# Designing a minibinder against a DUF1697 protein

This site asks a binder to cover a surface that mixes several kinds of chemistry. Glycine-rich loops expose backbone groups, a few hydrophobic side chains lie among polar ones, and lysines and arginines add positive charge. Covering polar atoms displaces their water, so a binder has to balance close packing against the need to supply hydrogen-bond partners.

The target is a DUF1697 domain-containing protein from Rhodobacterales: MMRWIVLLRAVNVGGHGKTPMAELRRALAEAGAQDVATYIQSGNIVMDHPAEDPDAVAAHVSDVIETQFGHRPPALAFTPSEIAAILEANPYSGPQAEYEPKFVTFHLFRAIPAPDAVEALSPRAYPGEEVTLGTQCLYHWPPKGMGVSKLAPIVPKALGVTTTARNLNSMQRILALA

The starting design is a helical minibinder of 76 residues: MFEEIKQQVKDVAKDYGGKAKEFADFFIENLDEKDFDKLYEKLDELAENSDDQEKFSQLAMLLQYAEDEDFERKAQ

Folding the sequences together gives this model.
């Protein structure tokens, strides 16, 4: 049994139904997951599962959702150590930071992204908006907020890989739950 | 309530039309009720087969941020 954090590419064009978190927790437990918890409605799952391959864990969660609810959202799975490392590497934090945690956004991925992703995004940045490509995350600082960002909607296309986004507050609460 | 999130949704709505703007208006109008199931349901309804996938992705991020903010308030 290993602890897993599973993040749905939620609500982003979900289109065909919703996944009630209470029913999802029950369905995952019935399918062999242990100590299942969720954070808010947006598909943030923590659980114990015997698989050691994050892609297998993500596929298992997507399979359960498909069986129980009739749709198959993309999912990404991470260990708590991976999420902690992603948080530690965040360039938009620290004691001198004036980075609003609810604006700081983590665009998470597992597959190797397009090497020119930052170059593709940079022309869309408004003054002060920044991105930094890390190993499993594109870190995003939108100082005027997400609503005016021309970068945000095109990040998955620029990375060219399955991507899901969370803000800093969500990342910290998800890790604390794990 | 949720004034920062509502402003960001208004900013999105200035640049969008069609079903994405319709969702943005619904979001602003209904966010204070804190019925996130209702908001996610409406998002899914309007995003279905929409040409505005990128716009709905941005609105979905803002909805997630609003839900996180609501959780934080309740935890205090």
């Amino acid at each position: 049994m290993m602890r897993w954090i599973v993040l749905l590419r939620a609500v982003n064009v979900g289109g065909h139904g919703k996944t009630p978190m209470a029913e999802l927790r029950r369905a995952l437990a019935e399918a062999g997951a242990q100590d299942v918890a969720t954070y808010i409605q947006s598909g943030n799952i923590v659980m114990d599962h015997p698989a050691e391959d994050p892609d297998a864990v993500a596929a298992h969660v997507s399979d359960v959702i498909e069986t129980q609810f009739g749709h198959r959202p993309p999912a990404l799975a991470f260990t708590p150590s991976e999420i902690a490392a992603i948080l530690e590497a965040n360039p938009y934090s620290g004691p001198q930071a004036e980075y609003e945690p609810k604006f700081v956004t983590f665009h998470l991925f597992r597959a190797i992204p397009a090497p020119d992703a930052v170059e593709a995004l940079s022309p869309r940045a408004y003054p002060g908006e920044e991105v930094t490509l890390g190993t499993q995350c594109l870190y995003h600082w939108p100082p005027k907020g997400m609503g005016v960002s021309k970068l945000a909607p095109i990040v998955p296309k620029a990375l060219g890989v399955t991507t899901t986004a969370r803000n800093l507050n969500s990342m910290q609460r998800i890790l604390a739950l794990a | 309530m949720f004034e920062e999130i509502k402003q960001q949704v208004k900013d999105v709505a200035k640049d969008y039309g069609g079903k994405a703007k319709e969702f943005a208006d619904f979001f602003i109008e209904n966010l204070d009720e804190k019925d996130f199931d209702k908001l996610y349901e409406k998002l899914d309804e309007l995003a279905e087969n929409s040409d505005d996938q990128e716009k709905f992705s941005q609105l979905a991020m803002l909805l997630q941020y609003a839900e996180d903010e609501d959780f934080e308030r309740k935890a205090q």

All structures and outcomes here reflect a computational prediction of the interface, and none is a laboratory measurement. Each variant is made from the best design so far and compared with it. Replacements always refer to the binder.

## E67D

The E67D variant is probably a much worse binder. E67, in helix 4, lies against the target's I40 and Q41 and hydrogen-bonds to the Q41 backbone. Aspartate keeps the charge but is a methylene shorter, which might hinder that bond in this setting. The variant cannot be placed on the target with confidence, so the cause is uncertain. E67 stays for now.

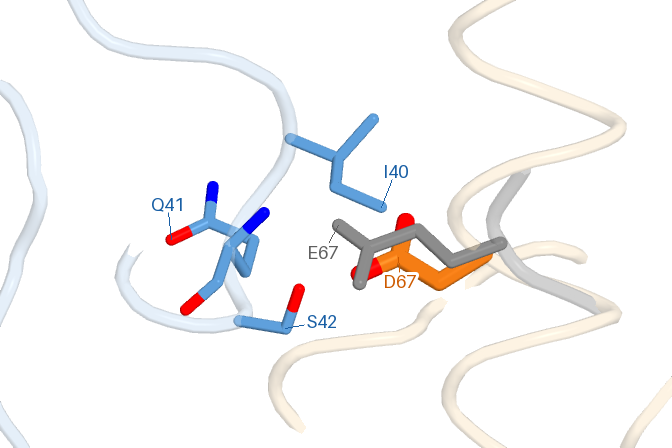
E67D laid onto the earlier design's pose near target I40, Q41 and S42, with the old side chain gray, the new one orange and target residues blue. Here and below, any dashes link polar atoms that lie close in one sampled model; a bond that most other predictions lack is treated as absent in the text.

## Q64E

For the Q64E variant, predicted affinity declines. Q64, in helix 4, rests against the target's S42 and hydrogen-bonds to R166. Glutamate might seem a natural partner for arginine, yet E64 loses that bond and simply contacts A10 and S42. The binder's M61 and L62 also lose packing against the target, although D37 gains a bond to Q41. A neutral amide, able to donate as well as accept hydrogen bonds, seems to fit better, and Q64 is retained.

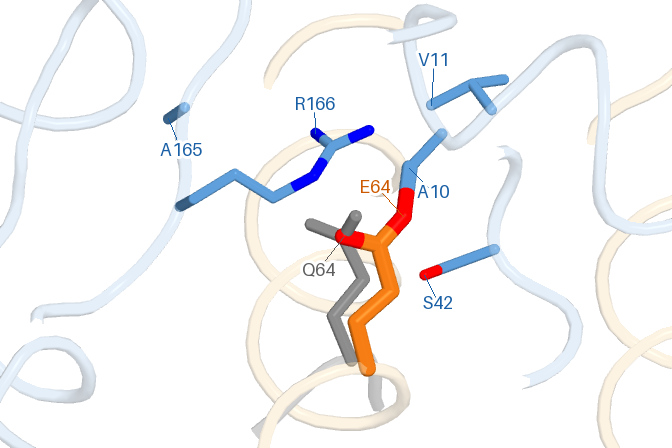
Q64E with target A10, V11, S42, A165 and R166.

## E4D

Relative to the best design so far, E4D does essentially nothing to predicted binding. E4, in helix 1, leans on the target's F103, whereas the shorter D4 forms a salt bridge with K102. One interaction plausibly offsets the other, and the replacement is not adopted.

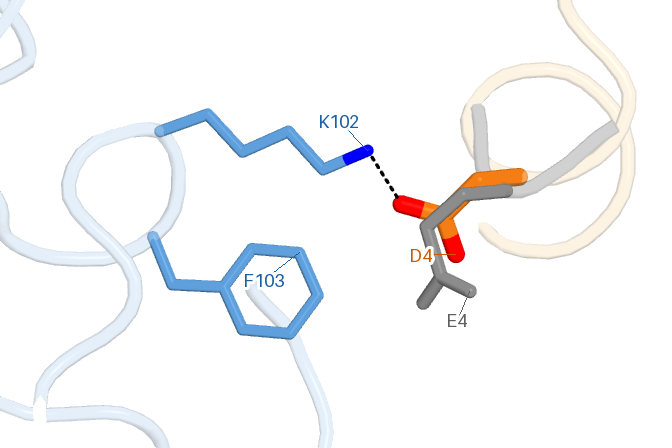
E4D with target K102 and F103.

## D37E

With D37E, the binder is predicted to bind more strongly than the best design so far. Position 37, in helix 3, is marginal either way: aspartate grazes the target's Q41 and glutamate grazes G17. Elsewhere, the binder's D44 gains a hydrogen bond to the backbone of target H16, S57 meets target V11, and D68 settles against target S170. The benefit may therefore come from a small shift in how the binder sits. D37E is carried forward.

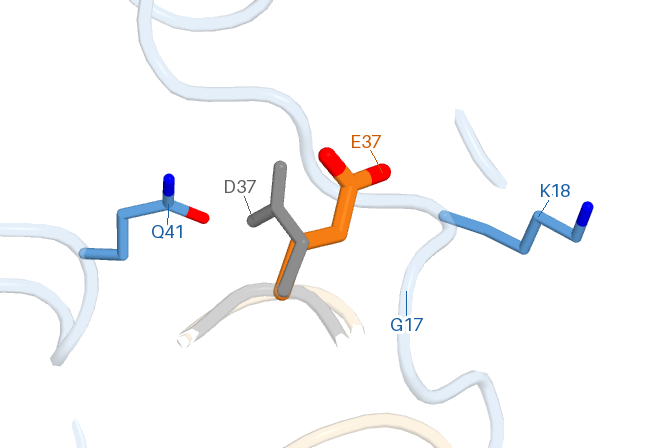
D37E with target G17, K18 and Q41.

## E54W and Q58W

Together, E54W and Q58W probably make a much worse binder. Both original residues lie in helix 4 and touch the target's P153, and Q58 also hydrogen-bonds to the backbone of M146, G147 and S149. Tryptophan is far bulkier and cannot reproduce an amide's bonding pattern. No reliable bound arrangement emerges, so crowding and lost bonds are only possible explanations, and neither replacement can be singled out. Both are discarded.

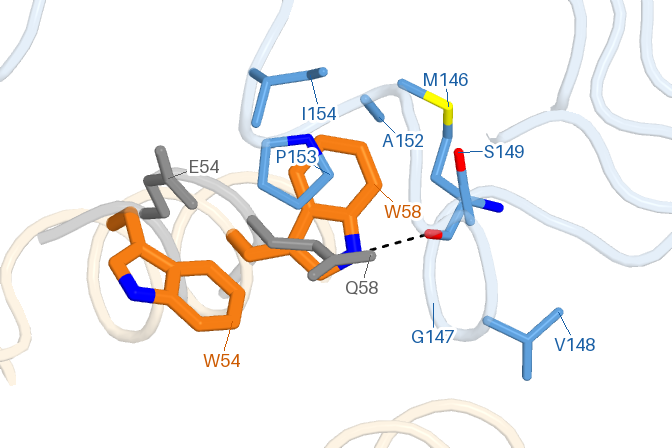
E54W and Q58W with the target's M146–S149 loop, A152, P153 and I154.

## D68E

Predicted affinity falls for the D68E variant. D68, in helix 4, hydrogen-bonds to the target's Y39 and S170. The longer glutamate keeps S170 but exchanges Y39 for N167. In helix 1, the binder's Q8 and D11 also lose contacts with the target's G145–G147 stretch, suggesting that the extra length disturbs the wider fit. D68 remains.

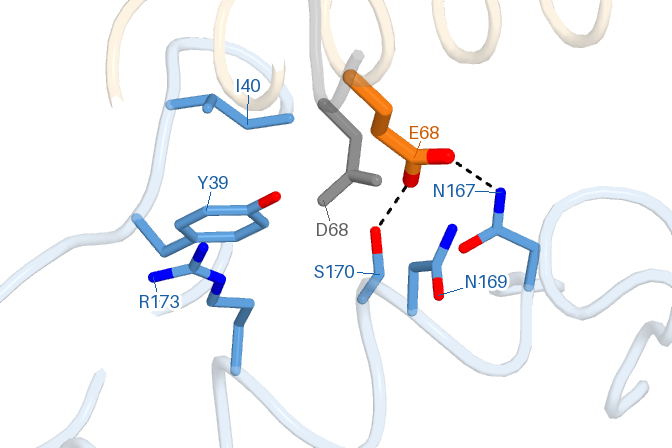
D68E with target Y39, I40, N167, N169, S170 and R173.

## M61F

The expected effect of M61F is to reduce binding. M61, in helix 4, fits against the target's M146 and A165. Phenylalanine keeps these partners and reaches A152 too, but the binder's Q8 and D11 again lose contacts along target G145–G147. A rigid ring may nudge the binder where flexible methionine adapts. M61 is kept.

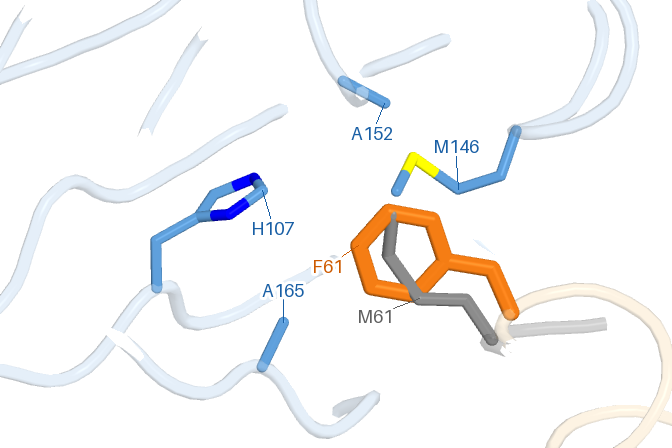
M61F with target H107, M146, A152 and A165.

## Y65N

The Y65N variant is predicted to bind more strongly than the best design so far. Y65, in helix 4, hydrogen-bonds to the target's T105 and lies against M146 and N167. Asparagine gives up T105 and M146 and forms a hydrogen bond with N167. A compact amide may suit this polar spot better than a large ring, even though the binder's D44 and Q58 lose their bonds to the backbone of target H16 and G147, respectively. Y65N is carried forward.

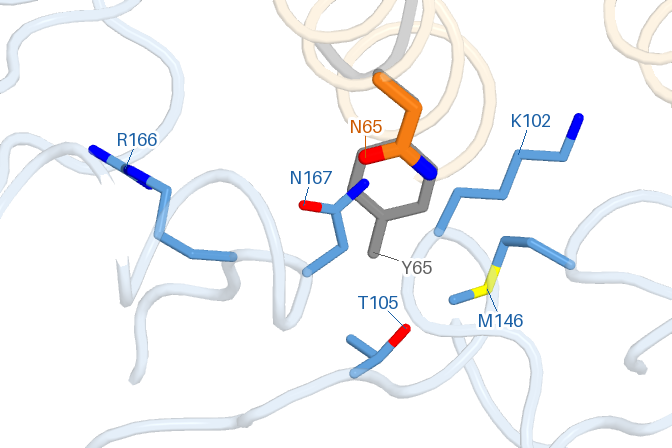
Y65N with target K102, T105, M146, R166 and N167.

## D68E in the N65 background

Here D68E is probably a neutral change. The carboxylate leaves the target's Y39 and S170 and bonds to N167 and N169 instead, while the binder's N65 loses its packing against N167. The new partners appear to compensate in this background, so the cost of a replacement can depend on its neighbors. With no gain, D68 stays.

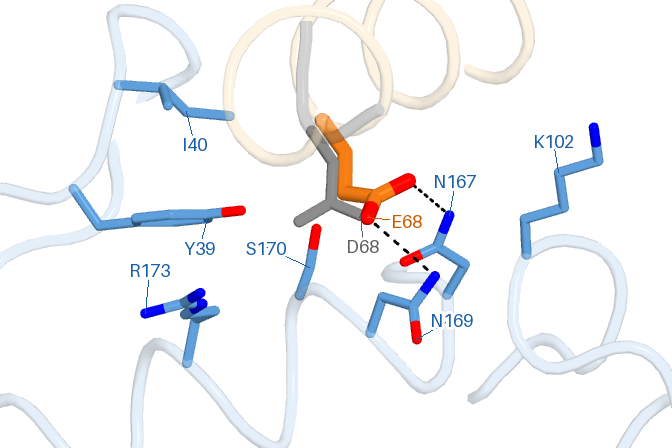
D68E with target Y39, I40, K102, N167, N169, S170 and R173.

## E54G and E67D

For the variant with E54G and E67D, predicted affinity improves. E54 only skims the target's P153, I154 and K157, and glycine remains loosely near P153. D67 preserves what glutamate did, lying against I40 and Q41 and bonding to the Q41 backbone. The binder's F56 gains contact with target V11 and Q58 with target A152, while the binder's V12 loses a backbone bond to G147.

Aspartate can evidently reach Q41, so length alone cannot explain the earlier E67D result. The difference could come from G54 or from the previously adopted E37 and N65. Neither new replacement earns separate credit, and both are carried forward.

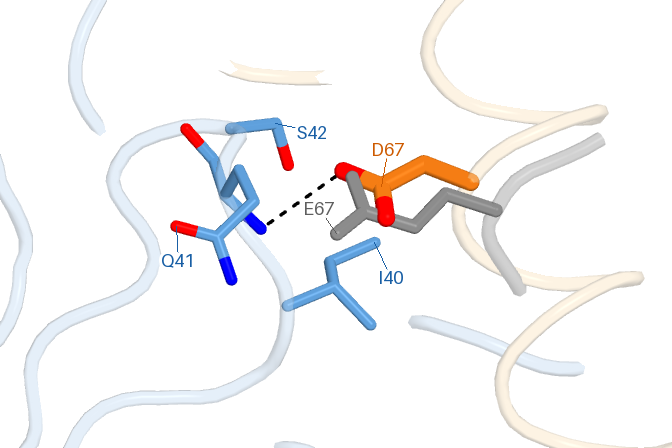
E67D with target I40, Q41 and S42.

## E4D in the G54 and D67 background

E4D leaves expected binding essentially unchanged. By now E4 both forms a salt bridge with the target's K102 and touches F103. D4 keeps only the salt bridge, which suggests that the F103 contact contributes little. E4 is retained.

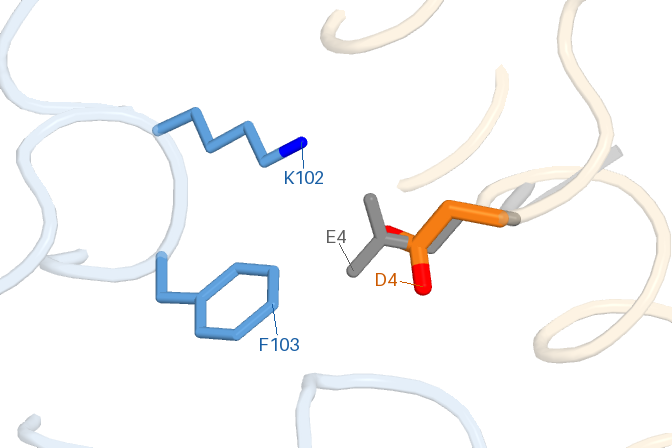
E4D with target K102 and F103.

## L43I and E45Q

With L43I and E45Q, the binder is predicted to bind about as strongly as the best design so far. In helix 3, L43 brushes the target's A10 and V11, and E45 rests against H16. Neither new residue holds a consistent contact, while the binder's V12 regains its backbone bond to target G147. The lost contacts seem peripheral or are compensated, and the pair is not adopted.

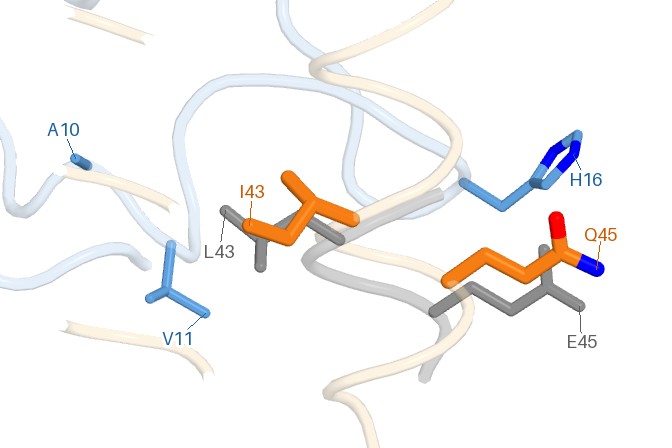
L43I and E45Q with target A10, V11 and H16.

## E45P and E48L

The E45P and E48L variant is probably a much worse binder. Proline still touches the target's H16, but it lacks the backbone NH that would support helix 3. In the following loop, E48 hydrogen-bonds to H16, whereas leucine cannot and only grazes target N12 and H71. Helix 3 gains some contacts, but helix 1 loses others with target F103, M146 and V148. Helix distortion, the missing bond or both could be responsible. Neither replacement is kept.

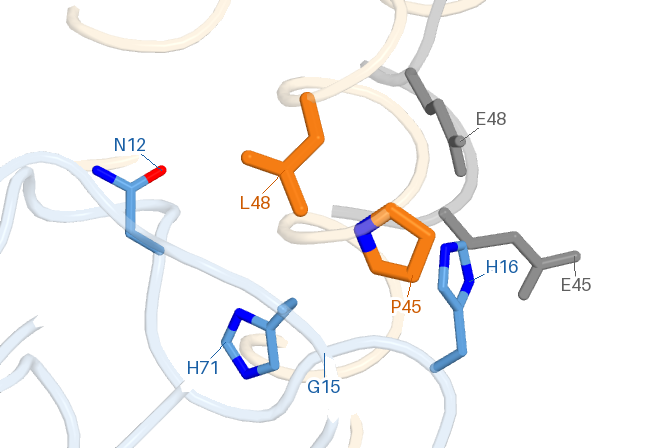
E45P and E48L with target N12, G15, H16 and H71.

## Q58S

Predicted affinity drops sharply for the Q58S variant. Q58 hydrogen-bonds to the backbone of the target's M146 and S149 and lies against A152 and P153. Serine loses the bonds and hardly reaches the latter residues, and the binder's F56 and L62 lose their hydrophobic contacts as well. New contacts from helices 1 and 3 do not compensate. This single replacement suggests that polarity is insufficient without glutamine's reach. Q58 stays.

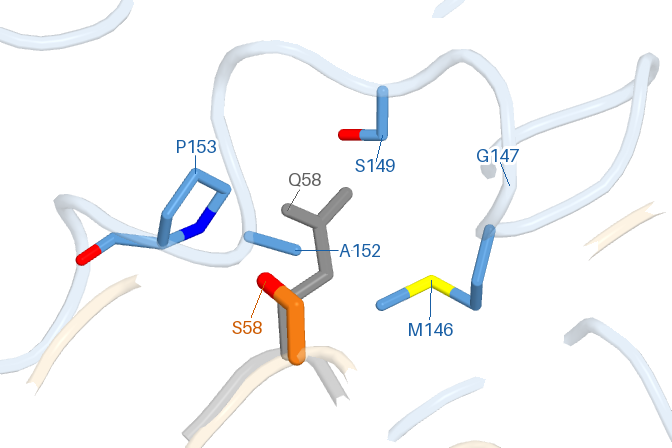
Q58S with target M146, G147, S149, A152 and P153.

## G54A and D68E

What G54A and D68E do to predicted binding is reduce it. Alanine adds a methyl group against the target's P153, while E68 trades bonds to Y39 and S170 for one to N169. The binder's D44, F56 and L62 lose contacts with target N12, V11 and M146, respectively. Since D68E alone has been either unfavorable or neutral, the loss cannot be assigned to one replacement. Both are dropped.

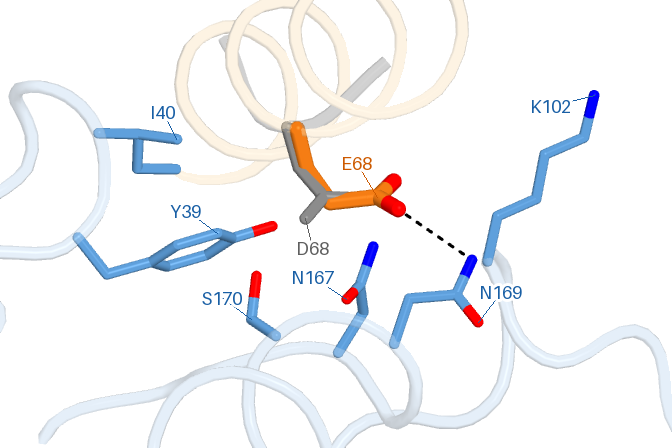
D68E with target Y39, I40, K102, N167, N169 and S170.

## F56S

The F56S variant is predicted to bind more weakly than the best design so far. F56, in helix 4, covers the target's V11, which the small, polar serine scarcely reaches. The binder's Q58 and Q64 gain hydrogen bonds, but Q58 leaves target P153 and D68 loses its bond to target S170. The added bonds apparently cannot offset these losses and the missing hydrophobic cover. F56 is retained.

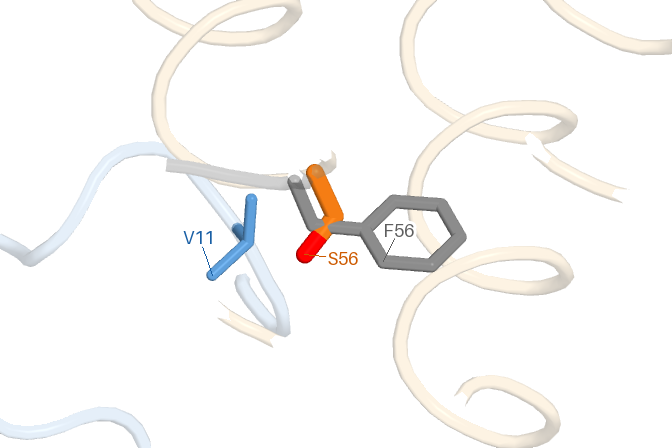
F56S with target V11.

## L62M and D67L

L62M with D67L probably gives a much worse binder. In helix 4, residue 62 shifts from the target's M146 to G147. L67 still lies against I40 and Q41 but cannot hydrogen-bond to the Q41 backbone, possibly leaving it covered without a partner. The binder's Q8 also loses its bonds to the backbone of target M146 and G147. The effects of the replacements cannot be separated, and neither is kept.

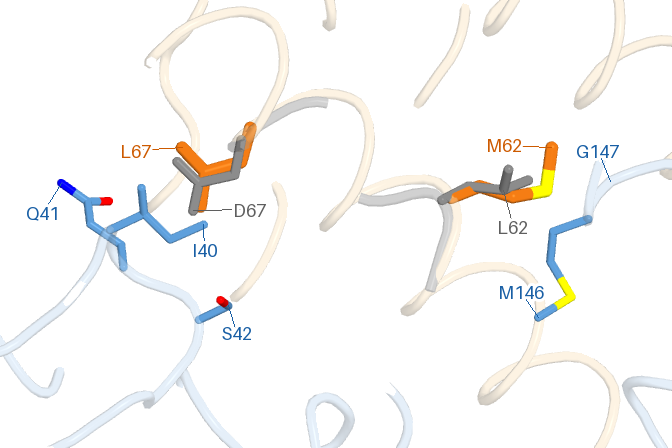
L62M and D67L with target I40, Q41, S42, M146 and G147.

## The final design

The best design overall carries D37E, E54G, Y65N and E67D. It is predicted to bind far better than the starting design, with a confidently modeled interface.

Its sequence is: MFEEIKQQVKDVAKDYGGKAKEFADFFIENLDEKDFEKLYEKLDELAENSDDQGKFSQLAMLLQNADDEDFERKAQ

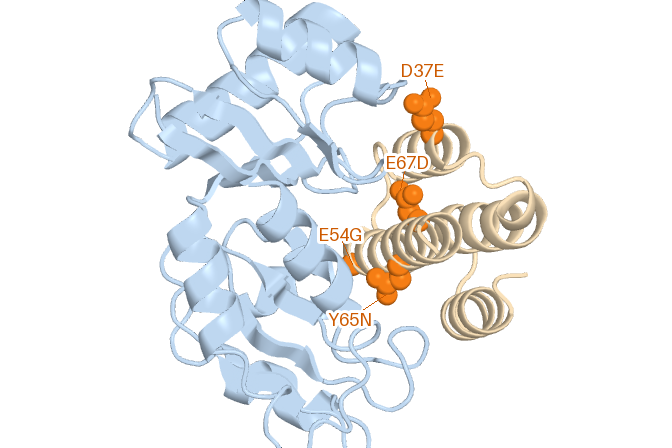
The final complex, with the target pale blue, the binder pale orange and side chains that differ from the start as orange spheres.

## What this target wants from a binder

The predictions favor an interface carried by helix 4, with polar side chains matched to their partners. The clearest case is glutamine at 58, long enough to bond to the backbone of the target's M146–S149 loop. Glutamine at 64 serves target R166, and asparagine at 65 serves target N167. Position 67 appears to need a polar group for the target's Q41 backbone, with the choice of acid depending on the background. At 68, aspartate bonds to target Y39 and S170, and glutamate offers no predicted gain.

Hydrophobic packing supports these bonds, with phenylalanine favored at 56 over target V11 and flexible methionine at 61 beside target M146. The binder's L62 and F71 add packing and its E72 pairs with target R173, though none is tested alone. In helix 1, Q8 grips the target's G145–G147 stretch, a hold that loosens in several variants with weaker predicted binding. Position 4 accepts either acid, and glutamate is preferred at 37 despite little direct contact.

The predictions argue against shortening Q58 or F56, charging position 64, or putting a ring at 61. They also disfavor the tested combinations that place tryptophans at 54 and 58, proline in helix 3, or leucine where an acid makes a hydrogen bond, although the share of each replacement is unresolved.